The target is 2',3'-cyclic-nucleotide 3'-phosphodiesterase from Kwoniella.

Target sequence: MTDATKDPAAPPLAAYALWLVPTVPEQREKFQNLINDLASLELPSPIFSPHITLIHPIPLSTRLSDIHSSLKEAIKATSSKHSLEKFTVDLGPAQKGEKYYQSVLSPVSTANEALLTLREEVENVFSLKNLPEYFPHLSLFYGGVSPKRRDEIAKIANEKIGDMGKLEVGEIAIVSCVGTAEKWEVVGREKLE

Starting minibinder sequence: MVVDAKEWFYSFSKEQRKEMLKAYARFLKRELGLDDDQEDKIDSMSDEEQANLMVKFLSYITP

All structures and effects described here are model predictions, and none has been tested experimentally.

Problem: Would Val3Ile/Ala23Phe/Ile61Phe be a predicted step backward for this binder?

Solution: Yes, predicted binding worsens, so the starting design remains the parent sequence, the best so far. Ile3 keeps valine's contacts with target Ile58, Phe126 and Leu128. In the binder's second helix, Phe23 adds target Pro8 to its Pro11 contact, while near the C-terminus Phe61 adds target Tyr100 to Tyr101. Binder Met1 loses target Ser70. The extra contacts bring no benefit, and no single substitution can be blamed.

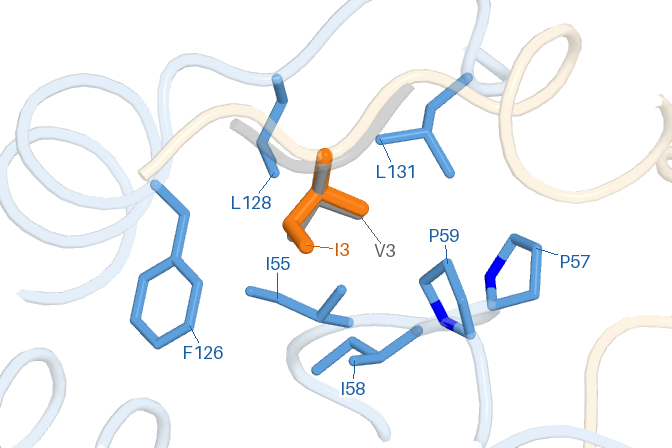
Val3Ile near target Ile58, Phe126 and Leu128, with the old side chain gray, the new one orange and target residues blue. Throughout, dashed lines are the polar contacts of just the one model drawn; only those that persist from model to model count as bonds in the text.

Problem: Predicted gain, loss or no change from Val3Tyr?

Solution: A large predicted loss. In the binder's N-terminal loop, Tyr3 keeps the backbone hydrogen bonds to target Phe126 and Lys129, but leaves Leu128 and reaches Pro59 and Thr62. Binder Met1 loses target Ser70 and its backbone bond to Val125, and binder Arg30 loses its salt bridge to target Asp7. The ring may be too bulky for the hydrophobic patch that valine occupies.

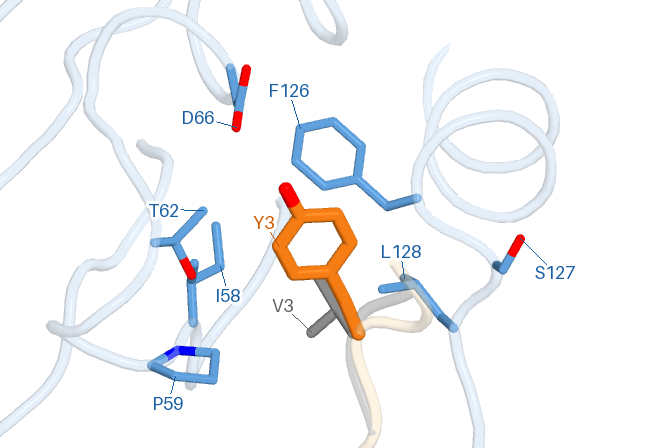
Val3Tyr with target Ile58, Pro59, Thr62, Phe126 and Leu128.

Problem: Characterise the predicted binding outcome of Asp4Glu.

Solution: Severely impaired binding in the model. Binder Asp4 rests against target Lys129 and hydrogen-bonds to Asn130, whereas Glu4 only grazes Pro59 and Lys129. Binder Met1, Ala5 and Trp8 also lose contacts. Since the charge is unchanged, the extra methylene probably carries the carboxylate out of hydrogen-bonding position.

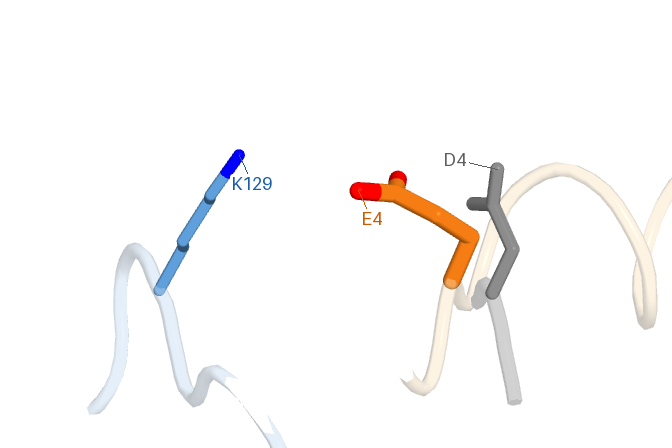
Asp4Glu beside target Lys129, with the old binder laid onto the new pose.

Problem: How is the Val3Trp variant expected to bind compared with the parent sequence?

Solution: It is expected to bind far more weakly. Trp3 retains valine's partners and adds target Ile55, Thr62 and Ile67, while binder Met1 loses target Ser70. As with tyrosine, a large aromatic ring seems to crowd this site, however much surface it touches.

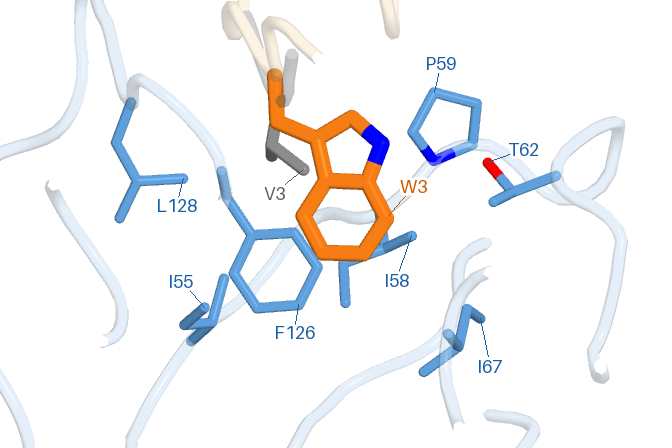
Val3Trp among target Ile55, Ile58, Thr62, Ile67, Phe126 and Leu128.

Problem: Can Tyr60Asp/Thr62Gly/Pro63Ser out-bind the parent sequence in the model?

Solution: No, its predicted binding falls short. At the binder's C-terminal end, Asp60 hydrogen-bonds to the backbone of target Tyr100 and Tyr101, and Gly62 trades packing on target His56 for a backbone bond to Thr53. Pro63 lay against target Leu13, His56 and Trp184, with backbone bonds to Trp19 and Thr53, but Ser63 merely brushes His56. The pose shifts, and binder Ala5 and Trp8 lose contacts. Losing the rigid, nonpolar proline is a plausible cause, though it is not tested alone.

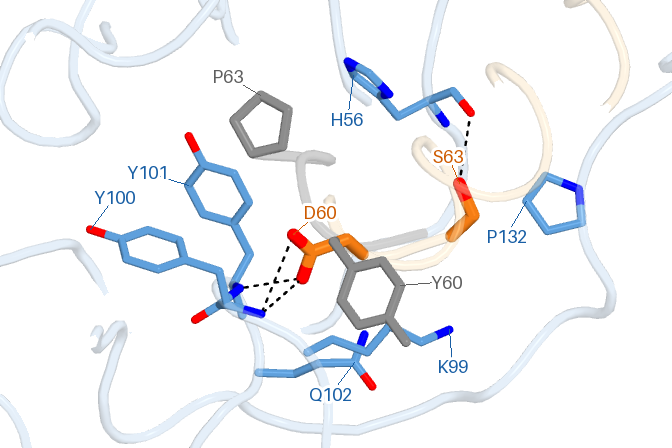
Pro63Ser and Tyr60Asp with target His56, Lys99, Tyr100 and Tyr101, the old binder laid onto the new pose.

Problem: Which direction does predicted affinity move with Met1Tyr?

Solution: Downward, in the model. At the binder's N-terminus, Tyr1 still lies against target Thr62, Ser70 and Phe126, and it forms hydrogen bonds to Ser70 and the Asp66 backbone. However, methionine's backbone bonds to target Val125 and Ser127 disappear. The flexible methionine may be better at packing here while leaving the main chain in place.

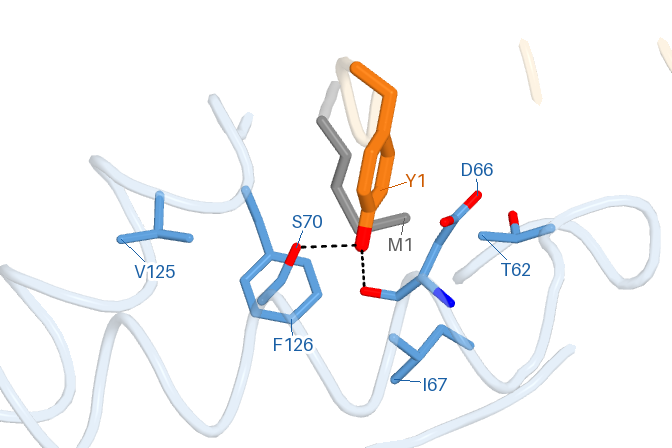
Met1Tyr with target Thr62, Asp66, Ser70, Val125 and Phe126.

Problem: Would Asp4Phe set this binder back in the predictions?

Solution: Yes, predicted binding worsens greatly. The variant has no reliable pose, so its contacts cannot be read. Phenylalanine cannot reproduce aspartate's side-chain hydrogen bond to target Asn130. Taken with the glutamate result, this suggests that position 4 needs a short polar group.

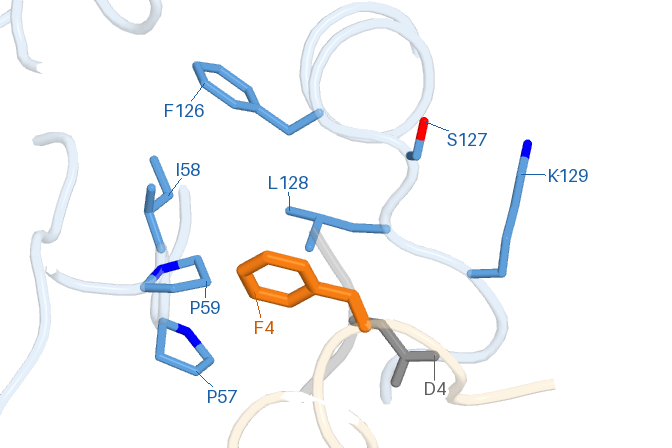
Asp4Phe near target Pro59, Leu128 and Lys129.

Problem: Is a gain, a loss or no change expected from Asp4Glu/Tyr24Gln/Glu31Lys?

Solution: A heavy loss is expected, and the model cannot place the binder with confidence. In the second helix, Gln24 replaces a ring that lay on target Pro11 and Leu13, and Lys31 reverses the charge beside target Gly144. Asp4Glu is very damaging alone and could account for the result, so little is learned about the other two.

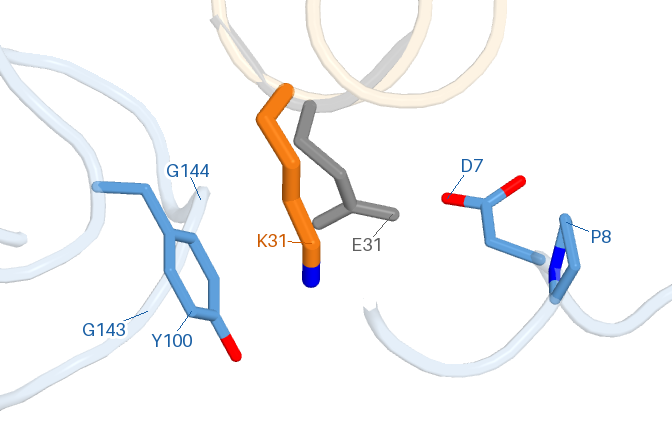
Glu31Lys near target Asp7, Tyr100 and Gly144, with the variant laid onto the earlier design's pose.

Problem: Characterise the modelled binding outcome of Trp8Lys/Glu31Ile/Thr62Phe.

Solution: Modelled binding is badly impaired, with no dependable pose. Trp8, in the binder's first helix, covered target Ala15, Pro57 and Pro59 and hydrogen-bonded to the Ala14 backbone. A flexible, charged lysine seems a poor replacement on that nonpolar surface. Yet Ile31 removes a charge beside target Gly144 and Phe62 adds bulk beside target His56, so the cause remains unassigned.

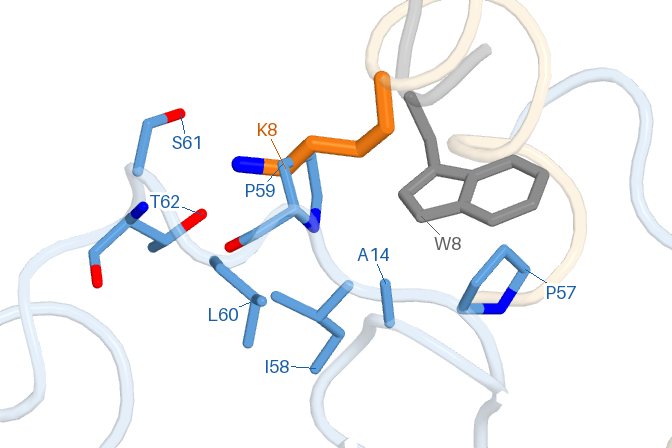
Trp8Lys near target Ala14, Pro57 and Pro59, with the variant laid onto the earlier design's pose.

Problem: Describe how Asp4Glu/Glu31Gln/Leu58Gln is predicted to bind relative to the parent sequence.

Solution: It is predicted to bind much more weakly, and its placement is uncertain. Gln58, in the fourth helix, puts a polar amide where leucine met target Pro57, and Gln31 neutralises the side chain next to target Gly144. Again, Asp4Glu may be enough to explain the loss.

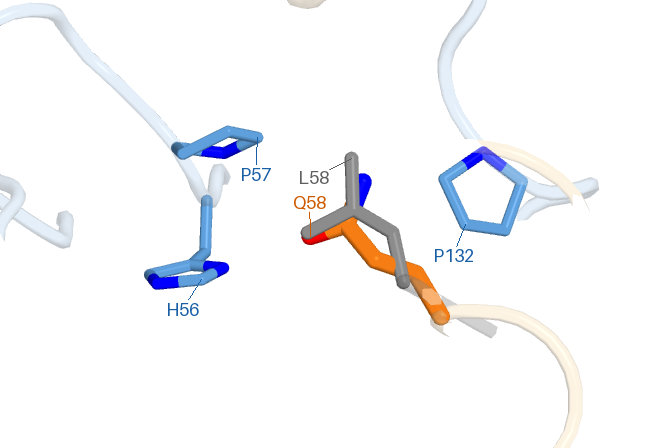
Leu58Gln near target His56, Pro57 and Pro132, with the variant laid onto the earlier design's pose.

Problem: Is Val2Gln/Tyr24His/Tyr60Thr expected to out-bind the parent sequence?

Solution: No, it is expected to bind less well. Gln2 adds target Lys129 to its Ser127 contact, but His24 has no lasting contact where tyrosine packed on target Pro11 and Leu13 and bonded to the Pro12 backbone. Thr60 only skims target Lys99, Tyr100 and Tyr101, without tyrosine's backbone bond to Tyr100. Binder Met1 and Pro63 also lose contacts. Shrinking both tyrosines is a likely cost, though the substitutions cannot be separated.

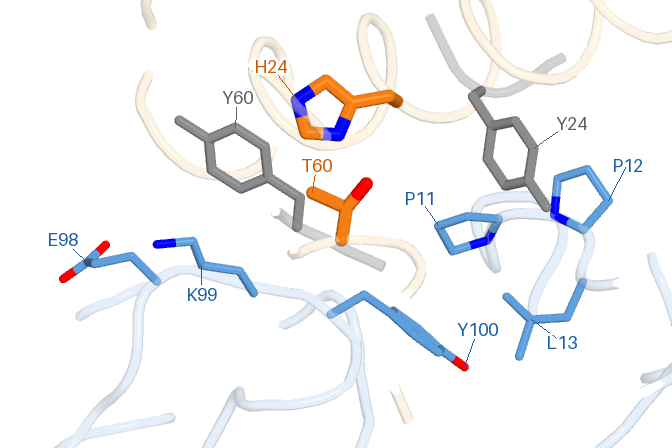
Tyr60Thr and Tyr24His with target Pro11, Pro12, Leu13, Lys99 and Tyr100.

Problem: Which way does computed affinity move with Ala5Gly?

Solution: Computed affinity moves upward, and this variant becomes the parent sequence. At the start of the first helix, Gly5 keeps the backbone bond to target Lys129 but gives up alanine's packing on Asn130, which binder Asp4 now takes up. Binder Leu58 gains target Pro132, and Ser59 packs on target Lys99, although the backbone bonds from binder Ser59 and Tyr60 are lost. Removing the methyl group may let the chain settle more comfortably against this target loop.

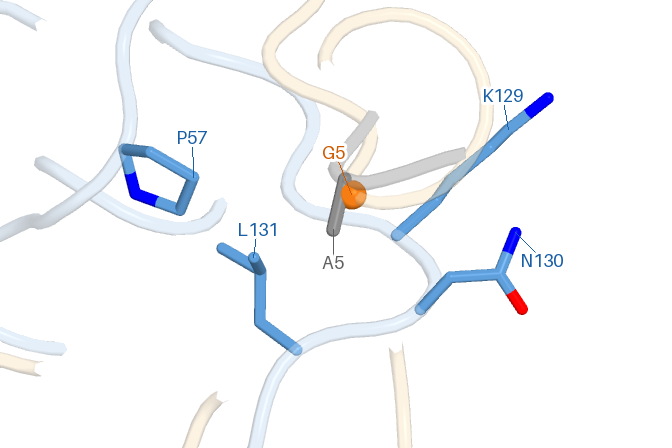
Ala5Gly with target Pro57, Lys129, Asn130 and Leu131.

Problem: Would Glu31Val/Ser59Asp/Ile61Met be a predicted step backward?

Solution: No, a predicted step forward, and all three join Gly5 in the parent sequence. Val31 keeps the contact with target Gly144. Asp59, in the fourth helix, adds a salt bridge to target Lys99, and the longer Met61 reaches target Pro11 as well as Tyr101. Binder Tyr60 regains its backbone bond to target Tyr100, while binder Ala23 loses target Pro11 and Tyr24 loses its bond to Pro12. Charge pairing and flexible nonpolar packing may both help, but no substitution is isolated.

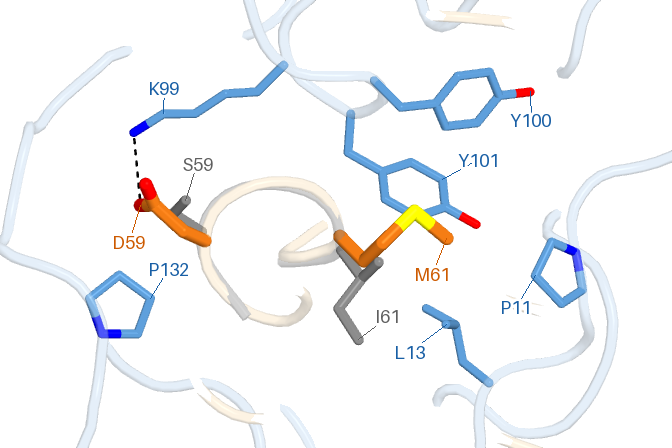
Ile61Met and Ser59Asp with target Pro11, Lys99, Tyr101 and Pro132.

Problem: Does the model give a gain, a loss or no change for Phe12His?

Solution: A large predicted loss. Phe12, in the loop after the binder's first helix, packs on target Ala14, which His12 hardly reaches. Binder Met61 also loses target Pro11. The smaller, more polar ring may suit this spot poorly, but these modest contact changes do not fully explain so large a drop.

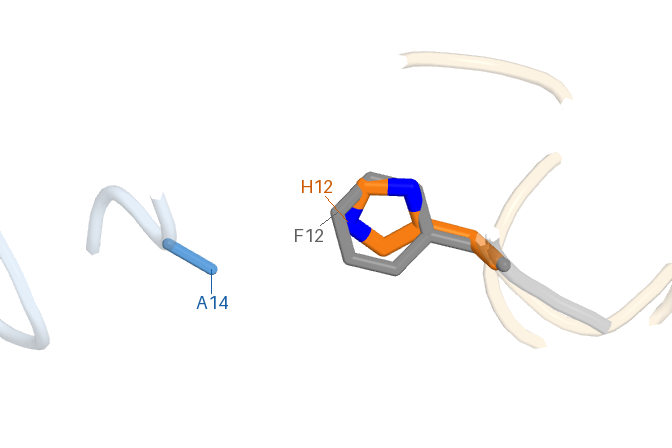
Phe12His beside target Ala14.

Problem: Characterise the expected binding outcome of Trp8Val.

Solution: Strongly impaired binding is expected. Val8 touches target Leu13 and Pro59, but loses Ala15, Pro57 and the hydrogen bond to the Ala14 backbone. Binder Phe12 also leaves target Ala14, and Leu58 leaves target Pro132. Hydrophobicity alone appears insufficient: tryptophan offers a broad flat ring with a hydrogen-bond donor, a combination that neither valine nor the earlier lysine supplies.

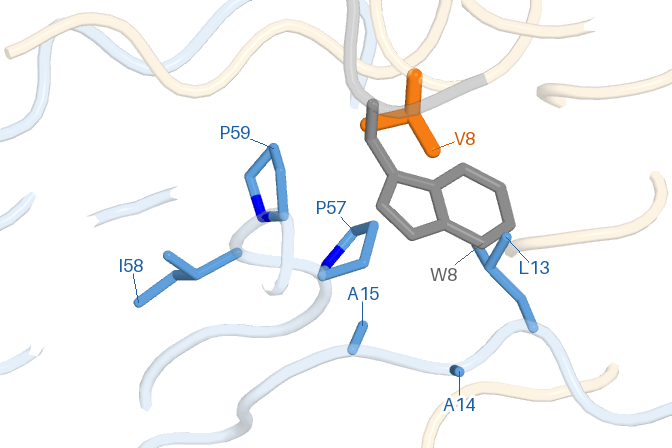
Trp8Val with target Leu13, Ala14, Ala15, Pro57 and Pro59.

Problem: How does the Arg30Tyr variant bind in the model compared with the parent sequence?

Solution: Its predicted binding is about the same, and Arg30 is kept. In the second helix, Tyr30 gives up the salt bridge to target Asp7 but packs on Asp7 and Pro8, while binder Phe27 gains target Pro8 and Ala9. The added packing may offset the lost charge pair.

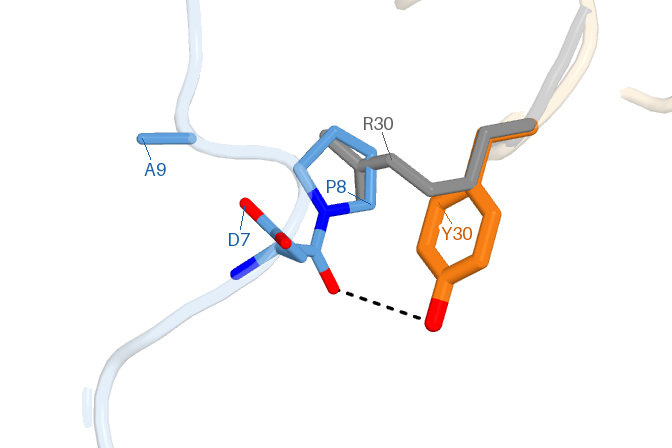
Arg30Tyr with target Asp7, Pro8 and Ala9.

The best design overall carries Ala5Gly/Glu31Val/Ser59Asp/Ile61Met. It has a confidently modelled interface and is predicted to bind far better than the starting design.

Final sequence: MVVDGKEWFYSFSKEQRKEMLKAYARFLKRVLGLDDDQEDKIDSMSDEEQANLMVKFLDYMTP

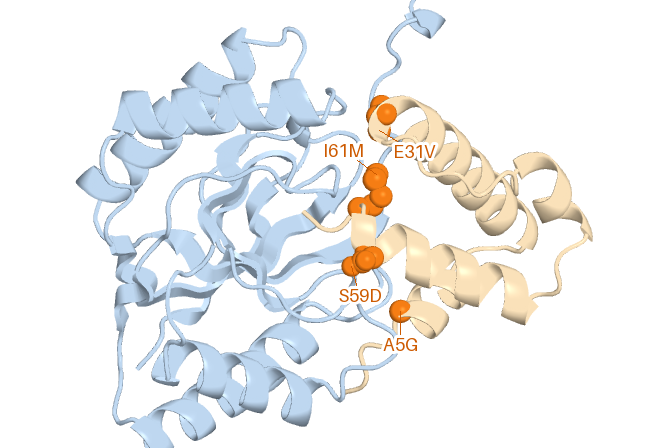
The final complex, with the target pale blue, the binder pale orange and the side chains that differ from the start as orange spheres.

The predictions favor a binder whose N-terminal backbone pairs with the target from Val125 to Lys129, with closely fitted side chains: flexible Met1, compact hydrophobic Val3, short Asp4 bonding to target Asn130, and Gly5. They also favor Trp8 across target Ala15, Pro57 and Pro59, and Phe12 against target Ala14.

Evidence from combined substitutions is less certain, but supports Tyr24 on target Pro11, Val31 beside target Gly144, acidic Asp59 and aromatic Tyr60 at target Lys99, Met61 between target Pro11 and Tyr101, and Pro63 against target His56 and Trp184. Position 30 accepts arginine or tyrosine.

The predictions disfavor tyrosine at position 1, large rings at 3, a longer or aromatic side chain at 4, a small one at 8 and histidine at 12. On this target, they favor precise fit over simply touching more residues.